Side-chain edits in a minibinder against protein-L-isoaspartate O-methyltransferase

A loop tryptophan is the most distinctive residue of this site on the target, a bacterial protein-L-isoaspartate O-methyltransferase. The binder is a 92-residue miniprotein that meets the site largely through its first and fourth helices.

Target sequence: MDVEPERLTRTLLAAMALVAVASSAWAEPATLTDRRRMVEDIKTMTSEVAGETGIASLSARVLDRMAEVPRHEFVPSEQKAAAYRNRPLALGHGQTISQPFVVALMTELLDVKKEHRVLEIGTGSGYQAAVLAGLVRDVYTIEIVGPLAETAAAAFERLGYTNIHATVGDGYRGWPEHGPYDGIVVTAAPDHIPPALIEQLKPGGRLVIPVGEIWQDLMVLTKNADGTTTRTTVVPVRFVPLTRKKNEDD

Starting binder: SEPLSEEEQRRRAKKFMRFPRLFNPDLPEGGLDLFEKVHRVDDDGNIYLDFDALSPREREEFAEFAREMEKYPENRRLGEHILEKLQEYLRQ

Co-folded model of the target and the binder:
């Protein structure tokens, strides 16, 4: 148990390489089955709510990302057995990892391109950011809950994401230093659309956001070329509240 | 704003109820059935809970359902809301 730092580093690198190969050879069939079932559940639910969302099927590129991202790496140990079920899971600190279907739907609605730079409000586990990271140039993600932000950042580093940029902060303010963004996704529900997020959205960009205190709707806001906005209500949803540092100001 | 017809009120109420069932697979089906019984949309389009639709025993069961909702962070505010409205109803 008492391993020198340098020995531990070499041992960890060798063990990680061996675990990666062994996990791929041994875990891939079991993980692959769970991922395939999750994708089929996402497809089934997409069809069931197509009348409300206007989306009969999700794009192959989104479904491929859902299959590729190791969701079990983004949940607490006690939740790993349920990681690929189509349901939200508790993360602690009053937060959840979103239902796989909701992650996929919001990713589709964002309508991203490989060259896009996107902002996520509410890093949470890091799972939504990881899904986006394979679809865009850069993901910027902000989390107000320090312990969650630390856990997500560690997961991004461990899993080798080089295009996810994480910070701790108040999501109501966005992250203007890296804006404007081609797309913005919000994974917790404010009672109104924060004006800063509209300001940080490029013309032609989309903001995908749940809005409401008790009764929440998933909304898509498109910033038109002339700077006006178009808003579409997609489907009722249930997200944790978006927290801000109002108490620190009082 | 223009008043909604009774048909539109029922359509919206039914539409809203589909998603609690789809997005909350861990919640008890009996509680979701009770939620559907009380969940209404008024002629201004506002959602409200009509506890007259439930028997006294069903109201107790619905309160337990609301407490079960509170165990899930995404449902906590709705669970609290249900309990508050039920307590207001019982006080008349």
């Amino acid at each position: 148990m008492d391993v020198e730092p340098e020995r531990l580093t070499r041992t960890l690198l060798a063990a990680m390489a061996l675990v990666a190969v062994a996990s791929s050879a041994w875990a891939e069939p079991a993980t692959l089955t769970d991922r395939r079932r999750m994708v089929e559940d996402i497809k089934t639910m997409t069809s069931e709510v197509a009348g409300e969302t206007g989306i009969a099927s999700l794009s192959a590129r989104v479904l491929d990302r859902m299959a590729e991202v190791p969701r079990h790496e983004f949940v607490p140990s006690e939740q790993k057995a349920a990681a690929y079920r189509n349901r939200p899971l508790a993360l602690g600190h009053g937060q959840t990892i979103s239902q796989p279907f909701v992650v996929a739907l919001m990713t589709e609605l964002l309508d991203v391109k490989k060259e896009h730079r996107v902002l996520e409000i509410g890093t949470g586990s890091g799972y939504q950011a990881a899904v986006l990271a394979g679809l865009v140039r850069d993901v910027y993600t902000i989390e107000i809950v320090g312990p969650l932000a630390e856990t997500a950042a560690a997961a991004f580093e461990r899993l080798g994401y080089t295009n996810i940029h994480a910070t701790v902060g108040d999501g109501y303010r966005g992250w203007p230093e890296h804006g404007p963004y081609d797309g913005i996704v919000v994974t917790a529900a404010p009672d109104h659309i924060p004006p800063a997020l509209i300001e940080q959205l490029k013309p032609g960009g989309r903001l995908v956001i749940p809005v409401g205190e008790i009764w929440q709707d998933l909304m898509v806001l498109t910033k038109n070329a002339d700077g006006t906005t178009t808003r579409t209500t997609v489907v009722p949803v249930r997200f944790v509240p978006l927290t801000r540092k109002k108490n620190e100001d009082d | 704003s223009e008043p909604l017809s009774e048909e539109e009120q029922r359509r919206r109420a039914k539409k809203f109820m589909r998603f609690p069932r789809l997005f909350n697979p861990d919640l008890p089906e009996g509680g979701l059935d009770l939620f559907e019984k009380v969940h209404r949309v008024d002629d201004d389009g506002n959602i409200y809970l009509d506890f007259d639709a439930l028997s006294p025993r069903e109201r107790e069961e619905f309160a337990e359902f609301a407490r079960e909702m509170e165990k899930y962070p995404e449902n906590r505010r709705l669970g609290e809301h249900i309990l508050e409205k039920l307590q207001e109803y019982l006080r008349q």

Every structure here is predicted, and every verdict on binding is computed from those models rather than measured. Each mutant is made from the template, the best design so far, and compared with it. Edited residues always belong to the binder.

Q: F19, in helix 1, rests against target V49, E52, V235 and P236. What does F19S do?

A: Predicted binding is about unchanged, and the template stays. The pose shifts: S19 touches target P236 and hydrogen-bonds to its backbone, while binder R18 and F23 lose contacts. The new bond may offset the lost packing.

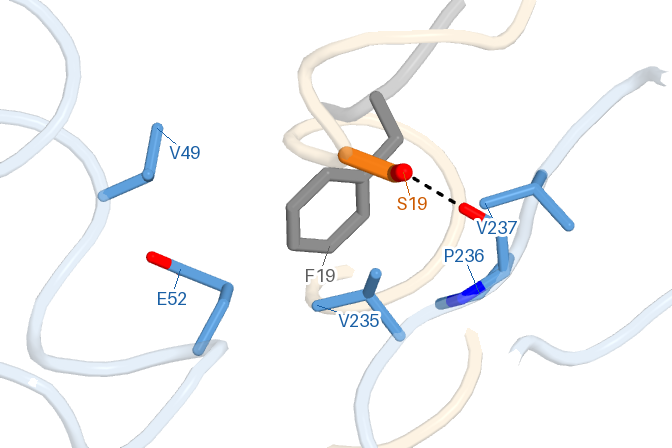
F19S beside target V49, E52, V235 and P236, with the old side chain gray, the new one orange and target residues blue. Each close-up shows one of several predicted models, with close polar atoms joined by dashes; the discussion ignores those that don't recur across predictions.

Q: Binder L22 grazes target M45, E48, V49 and Q99, and R77 forms a salt bridge with target E213. With the F19 ring also replaced, how does F19M/L22I/R77E fare?

A: The prediction is a draw, so nothing is kept. M19 retains most of the ring's contacts, and I22 packs against target M45 and V49, its backbone bonding to Q99. E77 puts like charge beside E213, perhaps cancelling any benefit.

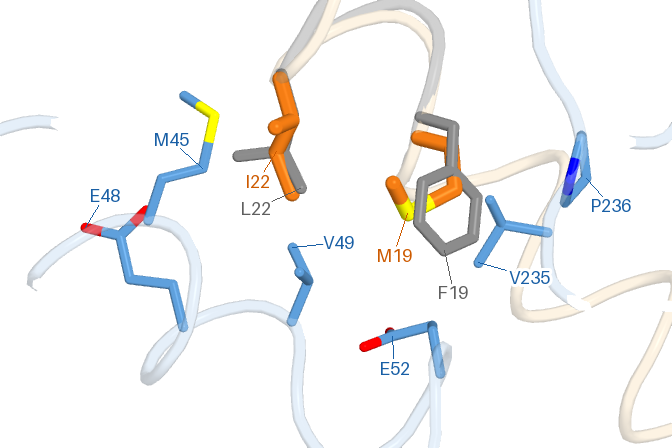
F19M and L22I near target M45, V49, E52 and P236.

Q: Binder R18 hydrogen-bonds to the target's E48 backbone and pairs with the charge of E52. What follows from R18N?

A: Neither gain nor loss is predicted, and R18 stays. The shorter asparagine only brushes E52, suggesting that these polar links add little net strength.

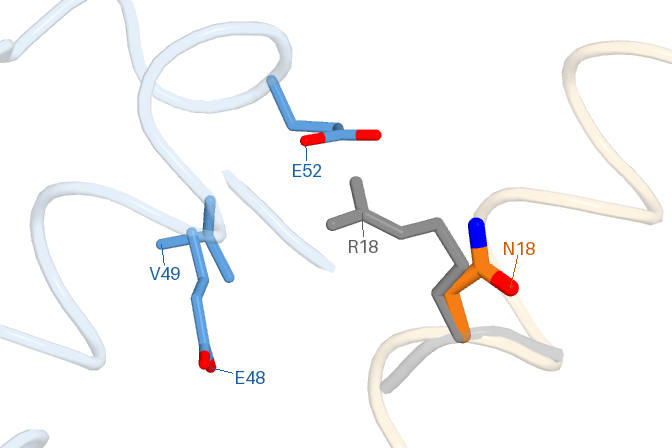
R18N beside target E48, V49 and E52.

Q: Binder K15 leans on target E52, L22 skims the M45 patch, and P73, in helix 4, sits against target G94 and T96. What about K15Y/L22Y/P73H?

A: A large predicted loss rules it out. The binder cannot be placed reliably. The added rings may crowd the interface, but no single edit can be blamed.

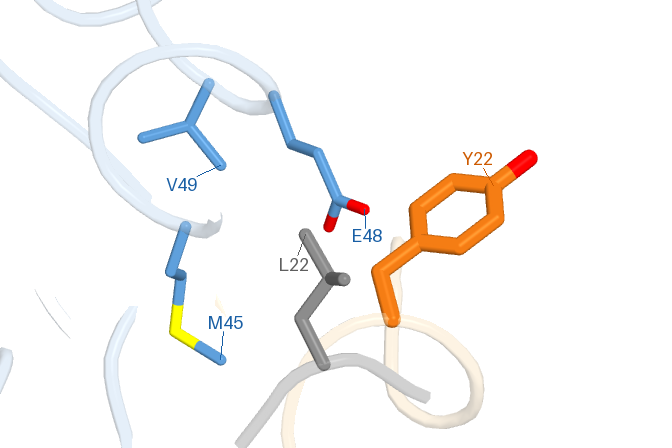
L22Y laid onto the template's pose, near target M45, E48 and V49.

Q: Binder F23 contacts target M45 and F101, while L78 lies against target W215 and R238. How does F23S/L78K compare?

A: It is dropped with a large predicted loss. No dependable binding pose emerges. Putting a charge where leucine covered the tryptophan is a plausible cost, though the serine may also contribute.

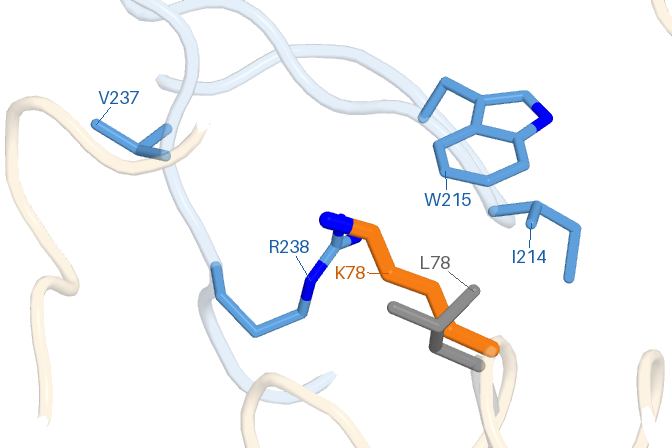
L78K laid onto the template's pose, near target I214, W215 and R238.

Q: F23Q replaces that same helix 1 ring, beside target M45 and F101, with an amide. What happens?

A: This is a predicted gain, and the mutant becomes the template. Q23 hydrogen-bonds to the backbone of target R238. Satisfying a backbone polar group seems to be worth more here than the ring's packing.

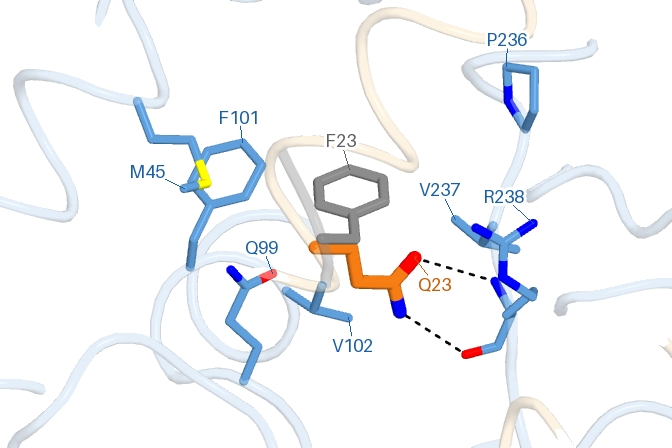
F23Q among target M45, F101 and R238.

Q: Binder Q23 now bonds to the target's R238 backbone. What does Q23T do?

A: The predicted loss is large, so Q23 stays. The binder's placement becomes uncertain. Threonine is polar too, but is probably too short to make glutamine's bond.

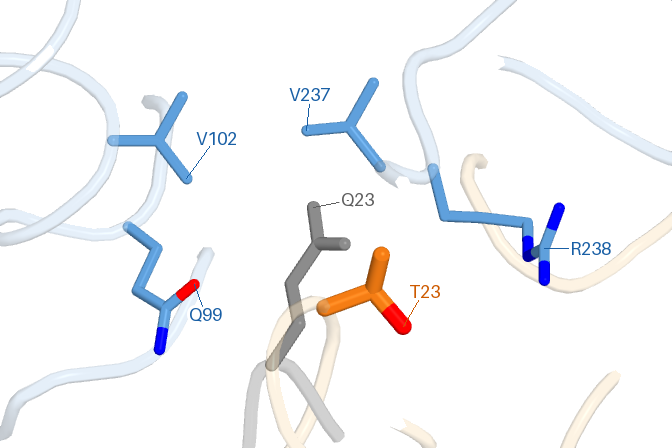
Q23T near target Q99, V102 and R238.

Q: In helix 4, E74 touches target P88 and F239, and R77 touches target E213 and P241. How does E74Y/R77M fare?

A: The pair brings a large predicted loss and is discarded. There is no trustworthy pose to inspect. Tyrosine's bulk, the missing positive charge near E213, or both could be responsible.

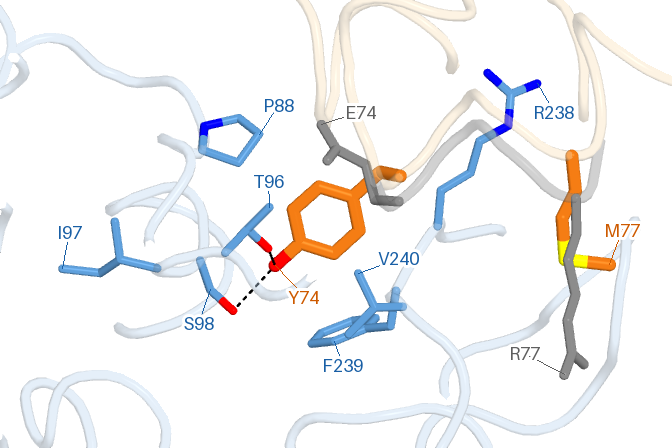
E74Y and R77M with target P88, T96, R238 and F239.

Q: Binder P73 rests on target G94 and T96. What comes of P73Q?

A: A predicted loss leaves proline in place. Q73 keeps G94 but trades T96 for target V240. Proline's compact, rigid ring may fit this surface more closely.

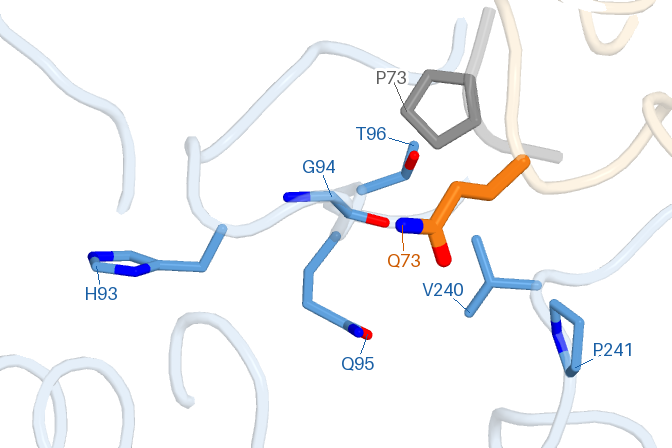
P73Q beside target G94, T96 and V240.

Q: And P73R, at that same contact with target G94 and T96?

A: Arginine also gives a predicted loss and is not kept. R73 touches only G94, and binder E74 loses target P88. Again, a long, flexible chain seems a poor substitute for proline.

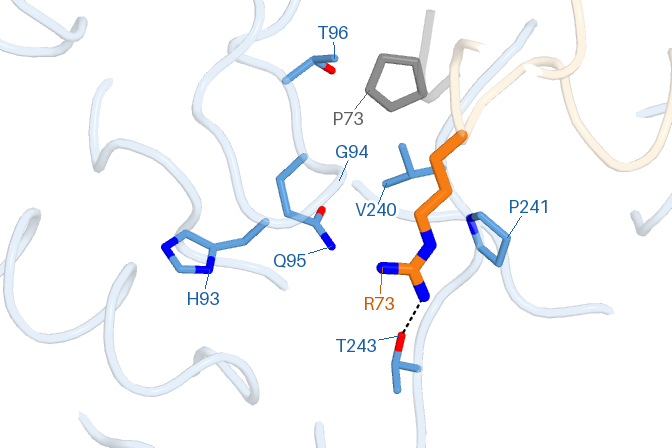
P73R beside target G94, Q95 and T96.

Q: Binder F19 now contacts target V49, F101, V102, V235 and V237. Binder E74 meets target P88 and F239, and K85 has no steady partner. What does F19V/E74Q/K85Q do?

A: A predicted gain makes this the template. V19 keeps V49 and V235, Q74 adds target T96 and R238, and Q85 remains free. Binder Q23 packs more extensively, and R77 regains its salt bridge. A smaller residue at 19 or a neutral one at 74 may let the helices settle, but neither is isolated.

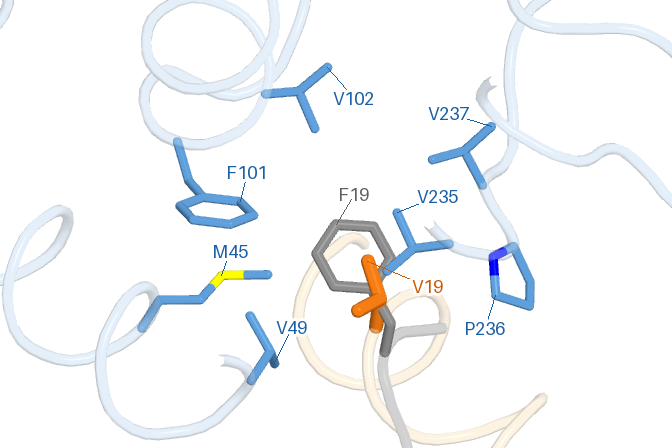
F19V among target V49, F101, V235 and V237.

Q: Binder K15 touches target E52, and F35, in helix 2, touches target W215. How does K15R/F35W compare?

A: The result is a predicted loss, and the template stands. R15 adds packing with target P236 and a hydrogen bond to the V234 backbone, while W35 still meets W215. These contacts do not explain the loss.

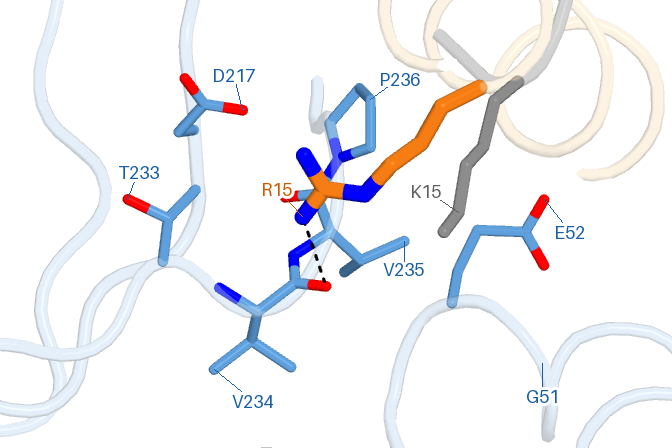
K15R near target E52, V234 and P236.

Q: Binder F16 lies against target W215 and P236. Q23 touches target Q99 and V102 and bonds to R238, and P73 sits on target G94 and T96. What about F16I/Q23M/P73F?

A: Together they cause a large predicted loss and are set aside. I16 has no steady contact, M23 meets target F101 without the backbone bond, and F73 keeps proline's partners. Lost anchoring at 16 and 23 is a likely cause, though the effects cannot be separated.

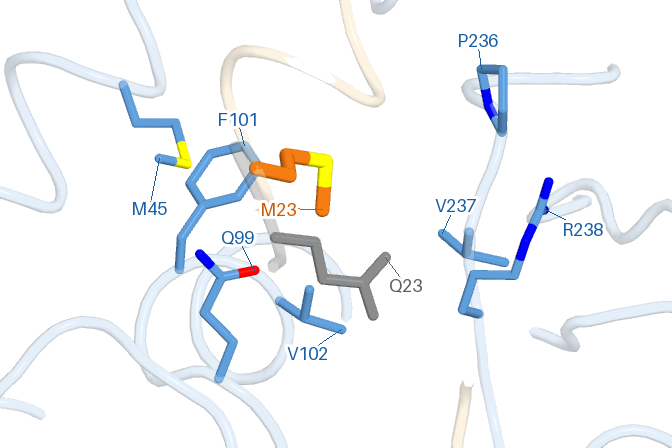
Q23M among target Q99, F101, V102 and R238.

Q: Binder V19 contacts target V49 and V235, loop residue N24 grazes target P88 and R238, and the binder's L49, in strand 2, touches target W215. What does V19L/N24T/L49P do?

A: It shows a predicted loss and is not carried forward. L19 keeps valine's partners and T24 brushes R238, but P49 loses W215. Proline often disrupts strands, making it a reasonable suspect among the three.

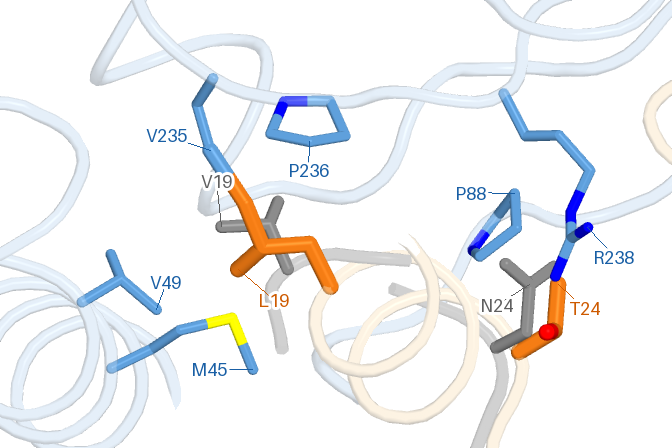
V19L and N24T near target V49, P88, V235 and R238.

Q: P20, in helix 1, touches target P236 and R238, and H81, in helix 4, touches target I214. How does P20F/H81Y fare?

A: The pair earns a predicted gain and is kept. F20 lies against R238, and Y81 spans I214 and W215. Binder Q23 now bonds to the target's P236 backbone, and the backbone of Q74 bonds to R238. Broader aromatic packing or removal of a helical proline could each help.

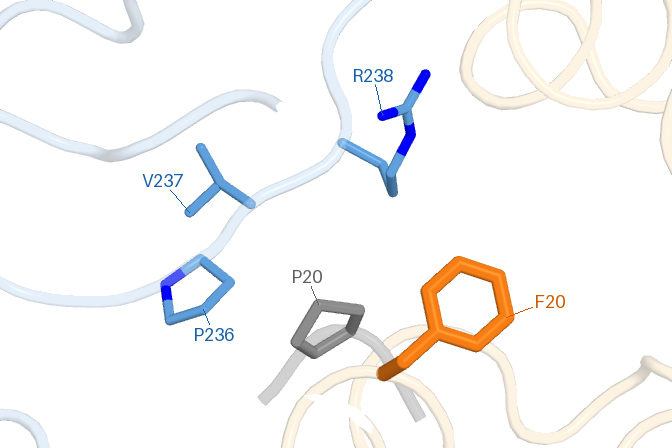
P20F beside target P236, V237 and R238.

This mutant is the best design overall, a large predicted gain over the start. It carries F19V/P20F/F23Q/E74Q/H81Y/K85Q.

Final binder: SEPLSEEEQRRRAKKFMRVFRLQNPDLPEGGLDLFEKVHRVDDDGNIYLDFDALSPREREEFAEFAREMEKYPQNRRLGEYILEQLQEYLRQ

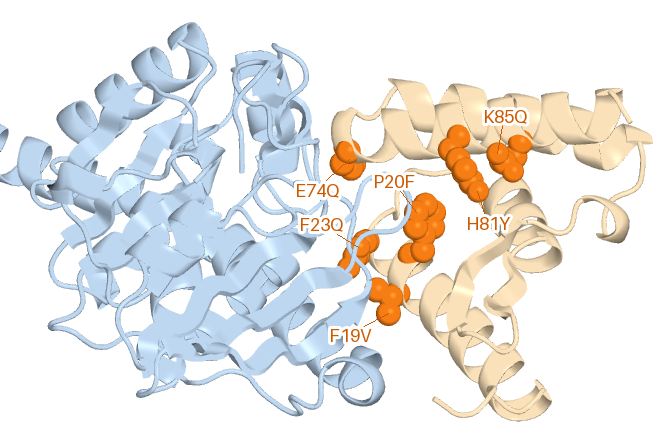
The final complex, with the target pale blue, the binder pale orange and side chains that differ from the start as orange spheres.

The predictions favor a binder that surrounds target W215 with nonpolar and aromatic side chains, here F16, F35, I47, L49, L78 and Y81. Single edits give the clearest preferences: glutamine at binder position 23, long enough to reach the target's backbone, and proline at 73, against target G94 and T96. Valine at 19, glutamine at 74 and aromatic rings at 20 and 81 are supported only in combination. Binder R18, D26 and R77 pair with target E52, R87 and E213 respectively, although R18 appears replaceable.

The predictions disfavor threonine at 23 and long side chains at 73. Less certainly, because other edits came with them, they also argue against lysine at 78, proline at 49 and the loss of the ring at 16, all beside the target's tryptophan.